An arginine stood out on the helical face of a SKP1-like protein from Rosoideae, a long, charged side chain among leucines, alanines and asparagines. This protein was the target for a nanobody of 112 residues. None of the binders was made or assayed; their structures and binding effects were all computed.

Target sequence: MSKVVRLRSSNNEVFEAAECMITMSKTIRTMINRFQDDQVVIIPLERVDSKTLATVREWCENHVTKSTQKQHQFVEGLDVDVLLHLLNTANYLDMKELGDHMREAIAERAQRKALEEIDPRSFHATVF

Starting nanobody: EVQLVESGGGLVQAGGSLRLSCVASGIINDSELQAWYRQPPGNERDWVATIIQGYTISADSVKGRFTVSRDNAKNTLYLQMNSLEPEDTATYYCWDFDSDIWGQGTLVTVSS

The two are predicted to dock like this:
């Protein structure tokens, strides 16, 4: 019998775990293994709210379906504080690919700002 | 084991300056991403500024006033805060991505 896995957010909303999140999160997989004989498992994620979980899910779905342009547009639409929050979340969930992508996105934004300081008028339109 | 200790907070009048330090104990070799956050009284922790791969980026609310820097030889992250405003009153925390460790915070109070 397949095991039913659900995630409980820090704000106590419960969702069925997307397969891509189980695949990509070592933390979730480790917690699932602690409930070896249970048919229904609820994984408490005490440091991740439901909005953040939904954002991570969308990132995961774009990643596993290889929707590269959709993923790029999705990440470009996020502010730096959200990227940092997702990076912290990736560390908590042990999601290496998410963490690597958020770090690259933050670095690219910081490099873009450095170029704006050389000639701010020529780069002001790229600010999100 | 790595620990982060912030210092340099205190009471300052509006328009003044402070420099915060975050000293890492233990080995943080080539940490590429470190950040400053702040938590105003009764509010959520907010991002302030980040250093990543030698580049820096700051929140719009502190842009031009706060500067993050790092001295790798001293294993220390700095936040230079100028033109302080009462809205900058908060407990300031440093964060190291690679270790996922936060400091315990240093209080900054800006009086009008």
């Amino acid at each position: 019998m397949s095991k039913v896995v659900r995630l409980r957010s820090s704000n106590n909303e419960v969702f069925e775990a997307a397969e891509c999140m189980i695949t990509m999160s070592k933390t979730i997989r480790t917690m699932i293994n602690r409930f070896q004989d249970d048919q229904v498992v609820i994984i408490p994620l005490e440091r991740v709210d439901s909005k953040t979980l939904a954002t991570v899910r969308e990132w995961c779905e774009n990643h596993v379906t290889k929707s590269t342009q959709k993923q790029h547009q999705f990440v470009e639409g996020l502010d730096v504080d959200v990227l940092l929050h997702l990076l912290n979340t990736a560390n908590y969930l042990d999601m290496k690919e998410l963490g690597d992508h958020m770090r690259e996105a933050i670095a690219e934004r910081a490099q873009r700002k450095a170029l704006e300081e050389i000639d701010p008028r020529s780069f002001h339109a790229t600010v999100f | 084991e790595v620990q982060l200790v912030e210092s340099g907070g205190g009471l300052v009048q509006a328009g003044g300056s402070l420099r915060l330090s975050c000293v890492a104990s233990g080995i943080i070799n080539d940490s590429e991403l470190q950040a400053w956050y702040r938590q105003p009284p009764g509010n959520e922790r907010d991002w302030v500024a980040t250093i990543i791969q030698g580049y820096t980026i700051s929140a719009d609310s502190v842009k031009g006033r706060f500067t993050v820097s790092r001295d790798n030889a001293k294993n220390t992250l700095y936040l230079q805060m100028n033109s302080l405003e009462p809205e900058d009153t908060a407990t300031y925390y440093c964060w190291d991505f690679d270790s996922d460790i936060w400091g315990q915070g240093t209080l900054v109070t800006v009086s009008s």

Numbering is sequential along each chain, with no antibody scheme. At the start, the target's arginine, R103, formed salt bridges with binder E32 and D98. Binder CDR2 lay along the target helix from I106 to A114, CDR3 met L87, N88 and N91, and framework W47 covered V80, D81 and L84.

In the first step, L to I at position 33 (CDR1) and I to L at position 57 (CDR2) appeared to compromise predicted binding severely. L33 had grazed target L84, L87, R103 and I106, whereas I33 settled against R103 alone. L57 kept the same partners as I57, so the contacts did little to explain the size of the loss.

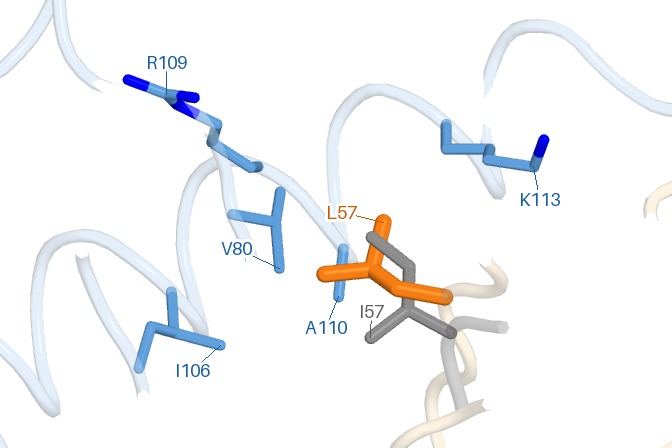
I to L at position 57 near target V80, R109, A110 and K113, with the old side chain gray, the new one orange and the target's residues blue. Here and below, any dashes link polar atoms that lie close in one sampled model; some don't hold up in repeat predictions, and the text doesn't count them.

With I to L at position 52 and Y to V at position 55, both in CDR2, the modelled interaction was badly undermined. I52 had rested on target I106 and A107, and Y55 on A110, Q111 and A114. The variant could not be placed reliably, leaving the share of each substitution unknown.

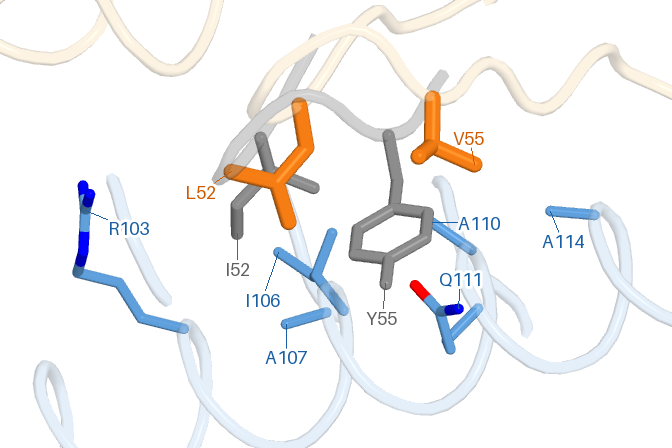
I to L at position 52 and Y to V at position 55, near target I106, A107, A110 and Q111.

I to W at position 57, with W to L at position 95 and D to Q at position 100 in CDR3, was expected to weaken binding greatly. W57 and Q100 kept their predecessors' partners. W95 had covered target L87 and N88, but the smaller leucine only brushed N88, and binder F97 exchanged R103 for L84 and N88. Lost bulk at 95 may have contributed.

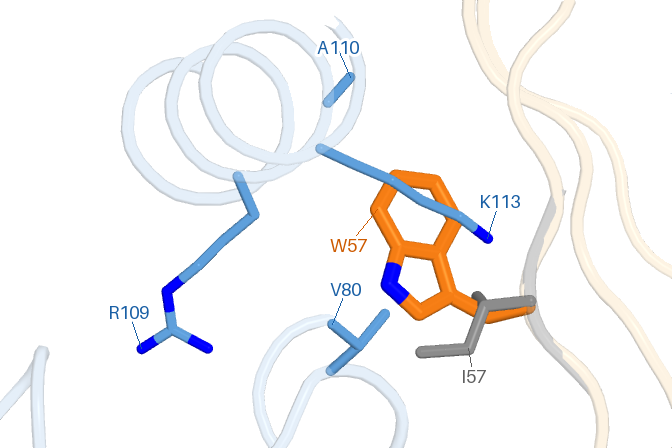
I to W at position 57 near target V80, R109, A110 and K113, with the old binder overlaid on the new pose.

Following L to A at position 33 and Y to F at position 55, predicted affinity fell far below that of the best design so far. No dependable pose emerged. Alanine gave up most of the leucine's reach toward target L84 and I106, while phenylalanine lacked only a hydroxyl, but their effects were not separated.

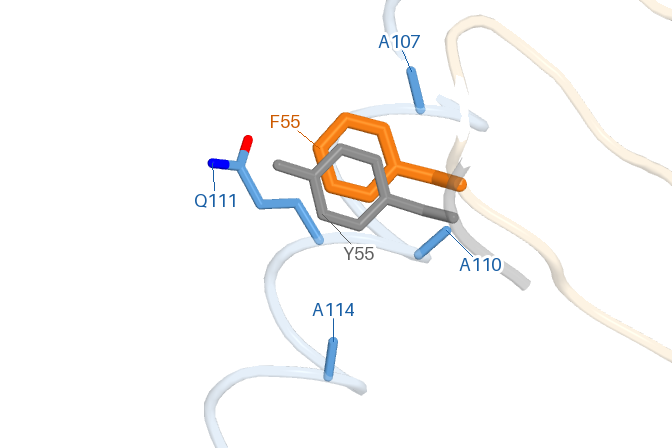
Y to F at position 55, near target A107, A110, Q111 and A114.

The binder with T to I at position 50, I to L at position 52 and Y to D at position 55 was a weaker predicted hit. It docked differently: I50 met target A110, where threonine had skimmed L84; L52 moved to L84; and D55 paired with R103. A carboxylate probably suited the arginine better than the alanine-rich patch that tyrosine had covered. The starting design remained the best so far.

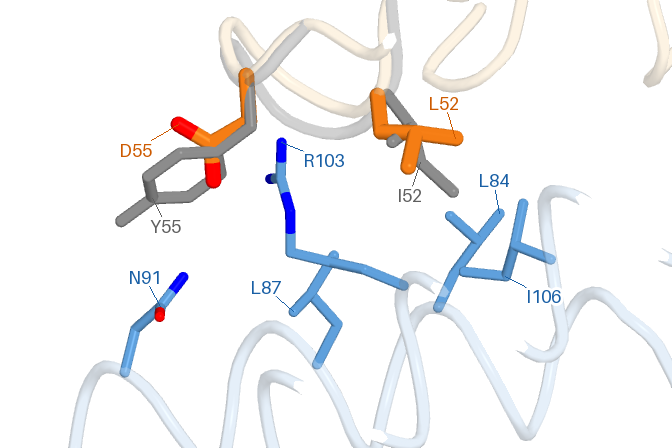
I to L at position 52 and Y to D at position 55, near target L84 and R103, with the old binder overlaid on the new pose.

By the calculations, Y to L at position 55 alone appeared neutral for binding. Leucine kept target A110 and Q111 but lost A114, suggesting that this patch did not require an aromatic ring. The substitution was not carried forward.

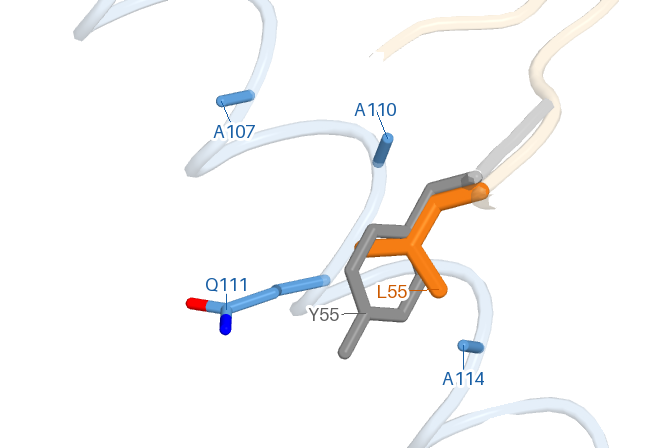
Y to L at position 55, near target A110, Q111 and A114.

With F to G at position 97 and D to T at position 98, both in CDR3, the predicted interaction was reinforced. The phenyl ring's contacts with target L87 and R103 disappeared, as did the D98 salt bridge. Instead, the G97 backbone hydrogen-bonded to N91, T98 lightly touched it, and binder L33 closed against I106. Perhaps the more flexible loop seated itself better. Both substitutions were kept.

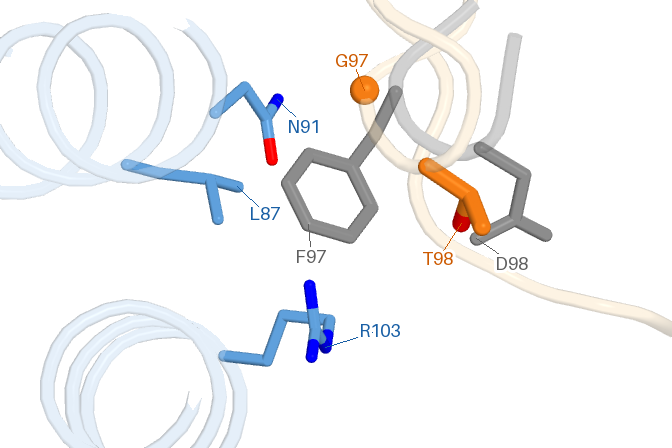
F to G at position 97 and D to T at position 98, near target L87, N91 and R103.

I to V at position 52, W to Y at position 95 and D to F at position 100 were together expected to improve binding. The shorter valine held target I106 and A107 while letting go of R103. Y95 hydrogen-bonded to N88, as D100 had been doing, in place of tryptophan's packing on L87 and N88. F100 covered L87 as well as N91, and the G97 backbone bond switched from N91 to R103.

The two rings seemed to divide the work, one satisfying an amide and the other burying a leucine, though no substitution could be credited alone. All three were carried forward.

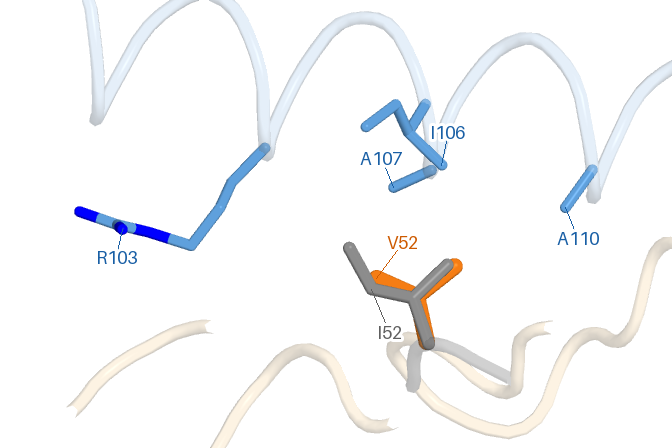
I to V at position 52, near target R103, I106, A107 and A110.

After T to F at position 50, Y to S at position 55 and F to E at position 100, predicted affinity dropped steeply from the best design so far. The complex could not be modelled with confidence. Serine lacked the reach of Y55, which here also hydrogen-bonded to target Q111; glutamate put charge where a ring had covered L87; and F50 may have crowded L84 and I106.

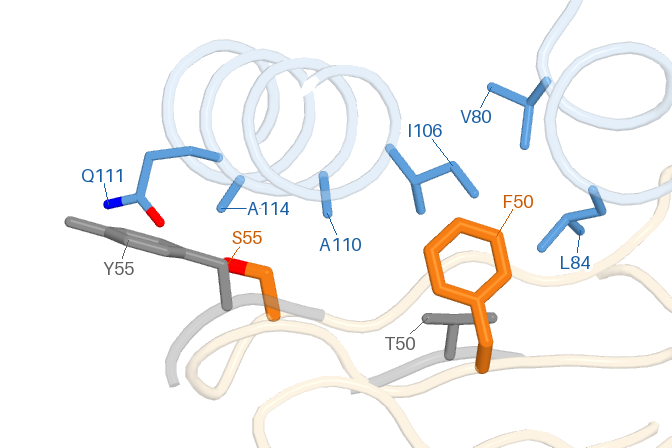
Y to S at position 55 and T to F at position 50, near target L84, I106, A110 and Q111.

The binder with only I to L at position 57 was a comparable predicted hit and was not retained. Leucine kept target R109, A110 and K113 and added V80. Either isomer apparently suited the hydrocarbon stems of the arginine and lysine. This cast suspicion on I33 in the first step, although the surrounding design had since changed.

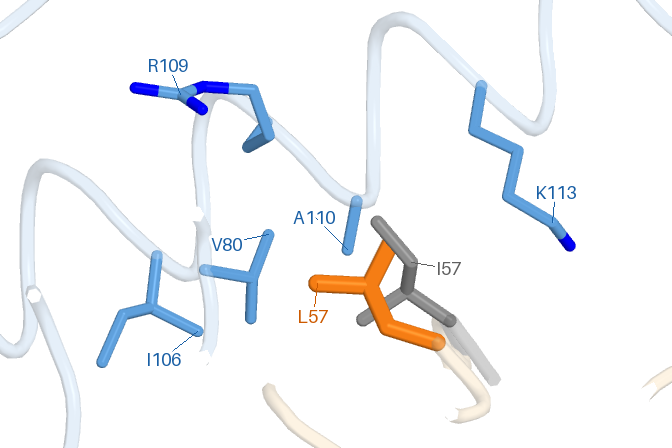
I to L at position 57, near target V80, R109, A110 and K113.

In the models, L to E at position 33, Y to A at position 95 and G to Q at position 97 appeared to compromise binding heavily. No credible pose was found. Glutamate replaced a leucine lying against target L84, R103 and I106, a largely nonpolar setting despite the arginine. Alanine could not reproduce tyrosine's bond to N88, and the effect of glutamine remained unknown.

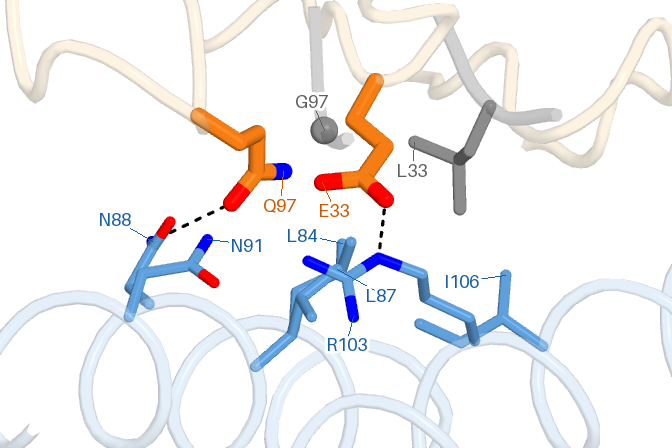
L to E at position 33 and G to Q at position 97, near target L84, L87, R103 and I106.

With I to A at position 57 and G to A at position 97, the computed interaction was seriously undermined. A97 preserved the backbone bond to target R103, but A57 lost R109 and scarcely reached A110 and K113. Binder L33 also left L84. The shortened side chain at 57 was the likelier cause, though it was not tried alone.

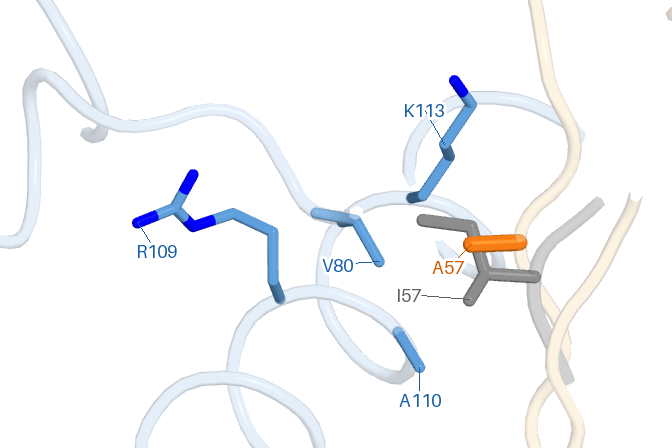
I to A at position 57, near target V80, R109, A110 and K113.

I to W at position 57, now by itself, was expected to weaken binding sharply. Where isoleucine had fitted against target R109, A110 and K113, tryptophan yielded no trustworthy pose. Taken with the leucine and alanine variants, this suggested a space suited to a medium aliphatic side chain.

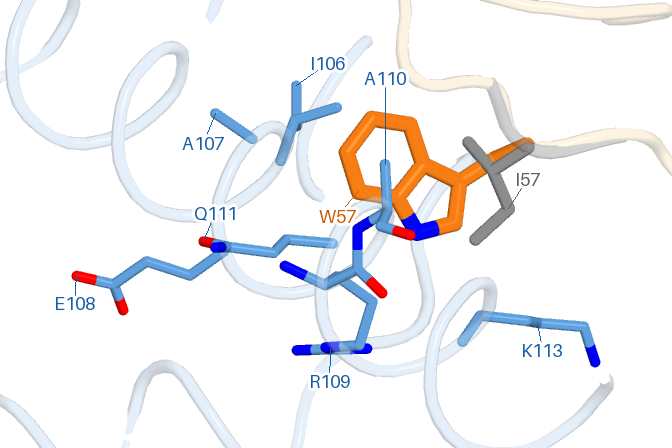
I to W at position 57 near target R109, A110 and K113, with the variant overlaid on the earlier design's pose.

Following G to F at position 97, predicted affinity rose above that of the best design so far, and the substitution was kept. The backbone bond to target R103 survived while the ring covered L84, L87 and N88, although binder I57 lost R109. Phenylalanine had earlier been removed in a favorable step, but its CDR3 neighbors were now different, and the ring apparently found a better seat.

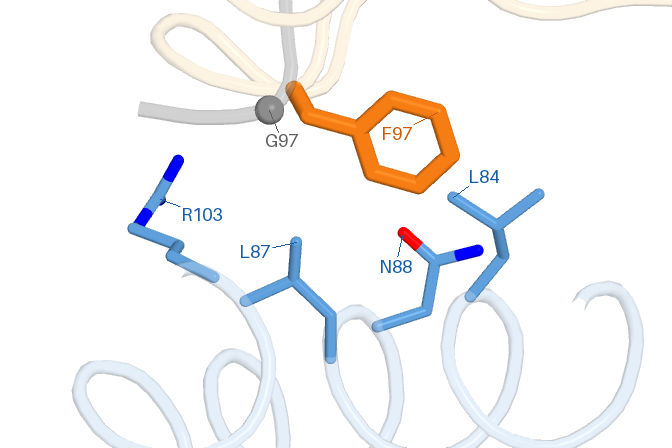
G to F at position 97, near target L84, L87, N88 and R103.

The binder with T to W at position 56, in CDR2, was a comparable predicted hit. Both side chains made only glancing contact with target A110 and K113, so the added bulk probably lay outside the interface. Threonine stayed.

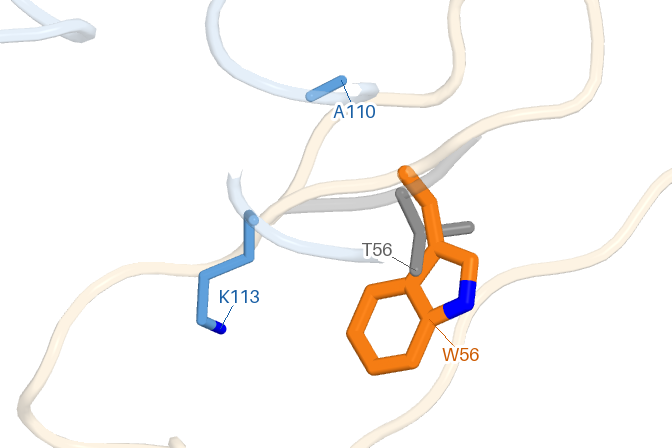
T to W at position 56, near target A110 and K113.

By the calculations, Y to I at position 55 with F to L at position 100 appeared to compromise binding. I55 lost target A114, and L100 kept N91 but lost L87. Since leucine at 55 had shed A114 without penalty, uncovering L87 was a plausible cause, though isoleucine's branching could also have mattered.

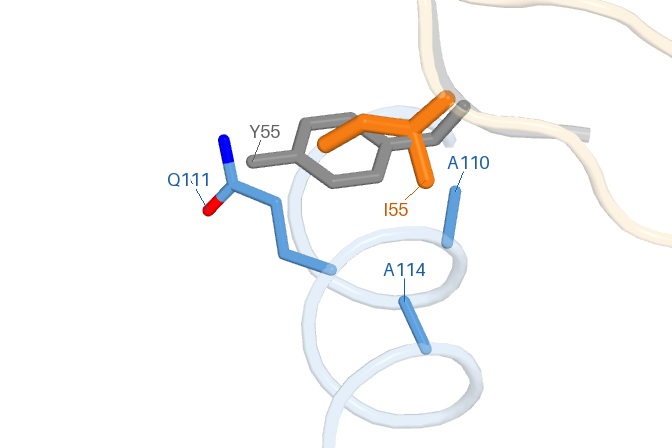
Y to I at position 55, near target A110, Q111 and A114.

With Y to W at position 55, the predicted interaction was essentially undisturbed. The indole covered target A110, Q111 and A114 just as tyrosine had, suggesting room to spare. A new salt bridge between binder K63 and target E117 brought no evident benefit, and tyrosine stayed.

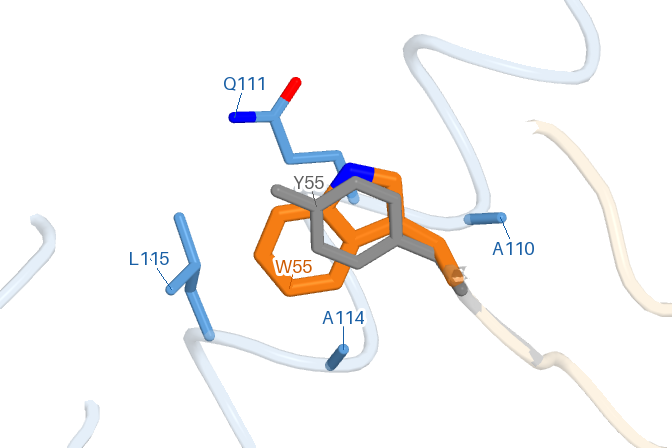
Y to W at position 55, near target A110, Q111, A114 and L115.

Y to L at position 55, F to L at position 97 and T to D at position 98 were expected to leave binding about as it was. L55 kept tyrosine's partners. L97 retained target L84, L87 and the backbone bond to R103 but lost N88, while D98 turned a faint contact with R103 into a salt bridge and binder I57 regained R109. Gains and losses may have cancelled, and none of these substitutions was kept.

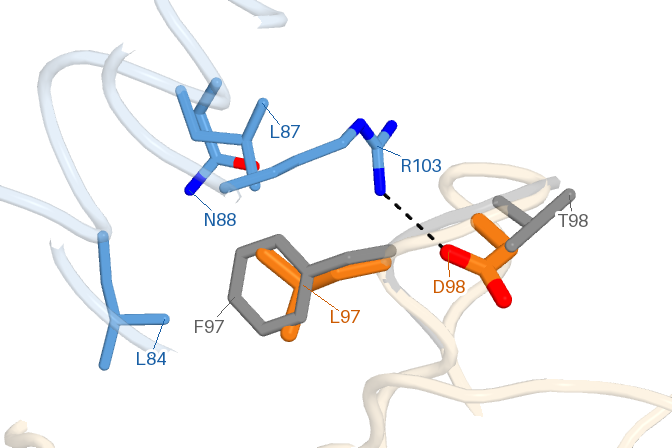
F to L at position 97 and T to D at position 98, near target L84, L87, N88 and R103.

The best design overall was the one made by restoring F97. It differed from the start by V52, Y95, T98 and F100, had a confidently modelled interface and was predicted to bind far better.

Final nanobody: EVQLVESGGGLVQAGGSLRLSCVASGIINDSELQAWYRQPPGNERDWVATIVQGYTISADSVKGRFTVSRDNAKNTLYLQMNSLEPEDTATYYCYDFTSFIWGQGTLVTVSS

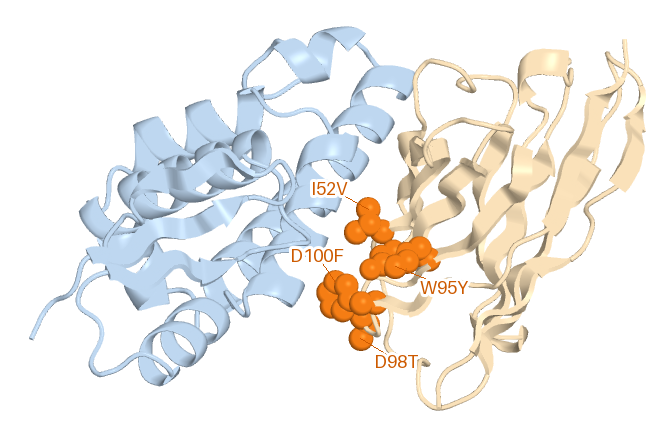
The whole final complex, with the target pale blue, the binder pale orange and side chains that differ from the start as orange spheres.

For this target, the predictions favored nonpolar cover with a few well-placed hydrogen bonds. In CDR3, that meant Y95 bonding to target N88, a sizeable hydrophobe at 97 over L84 and L87, and F100 over L87 and N91. Target R103 was met by the backbone at 97, with no need for a salt bridge from 98.

Elsewhere, the favored binder placed L33 and V52 against target I106 and bonded Q53 to Q111, while the unvaried W47 covered V80, D81 and L84. Position 55 accepted tyrosine, leucine or tryptophan over A110 and Q111, and position 57 suited isoleucine or leucine beside A110 and K113. The predictions argued against tryptophan at 57 and, less directly because the substitutions came in groups, against alanine there, replacing L33, small or charged residues at 55, and losing the rings at 95 and 100.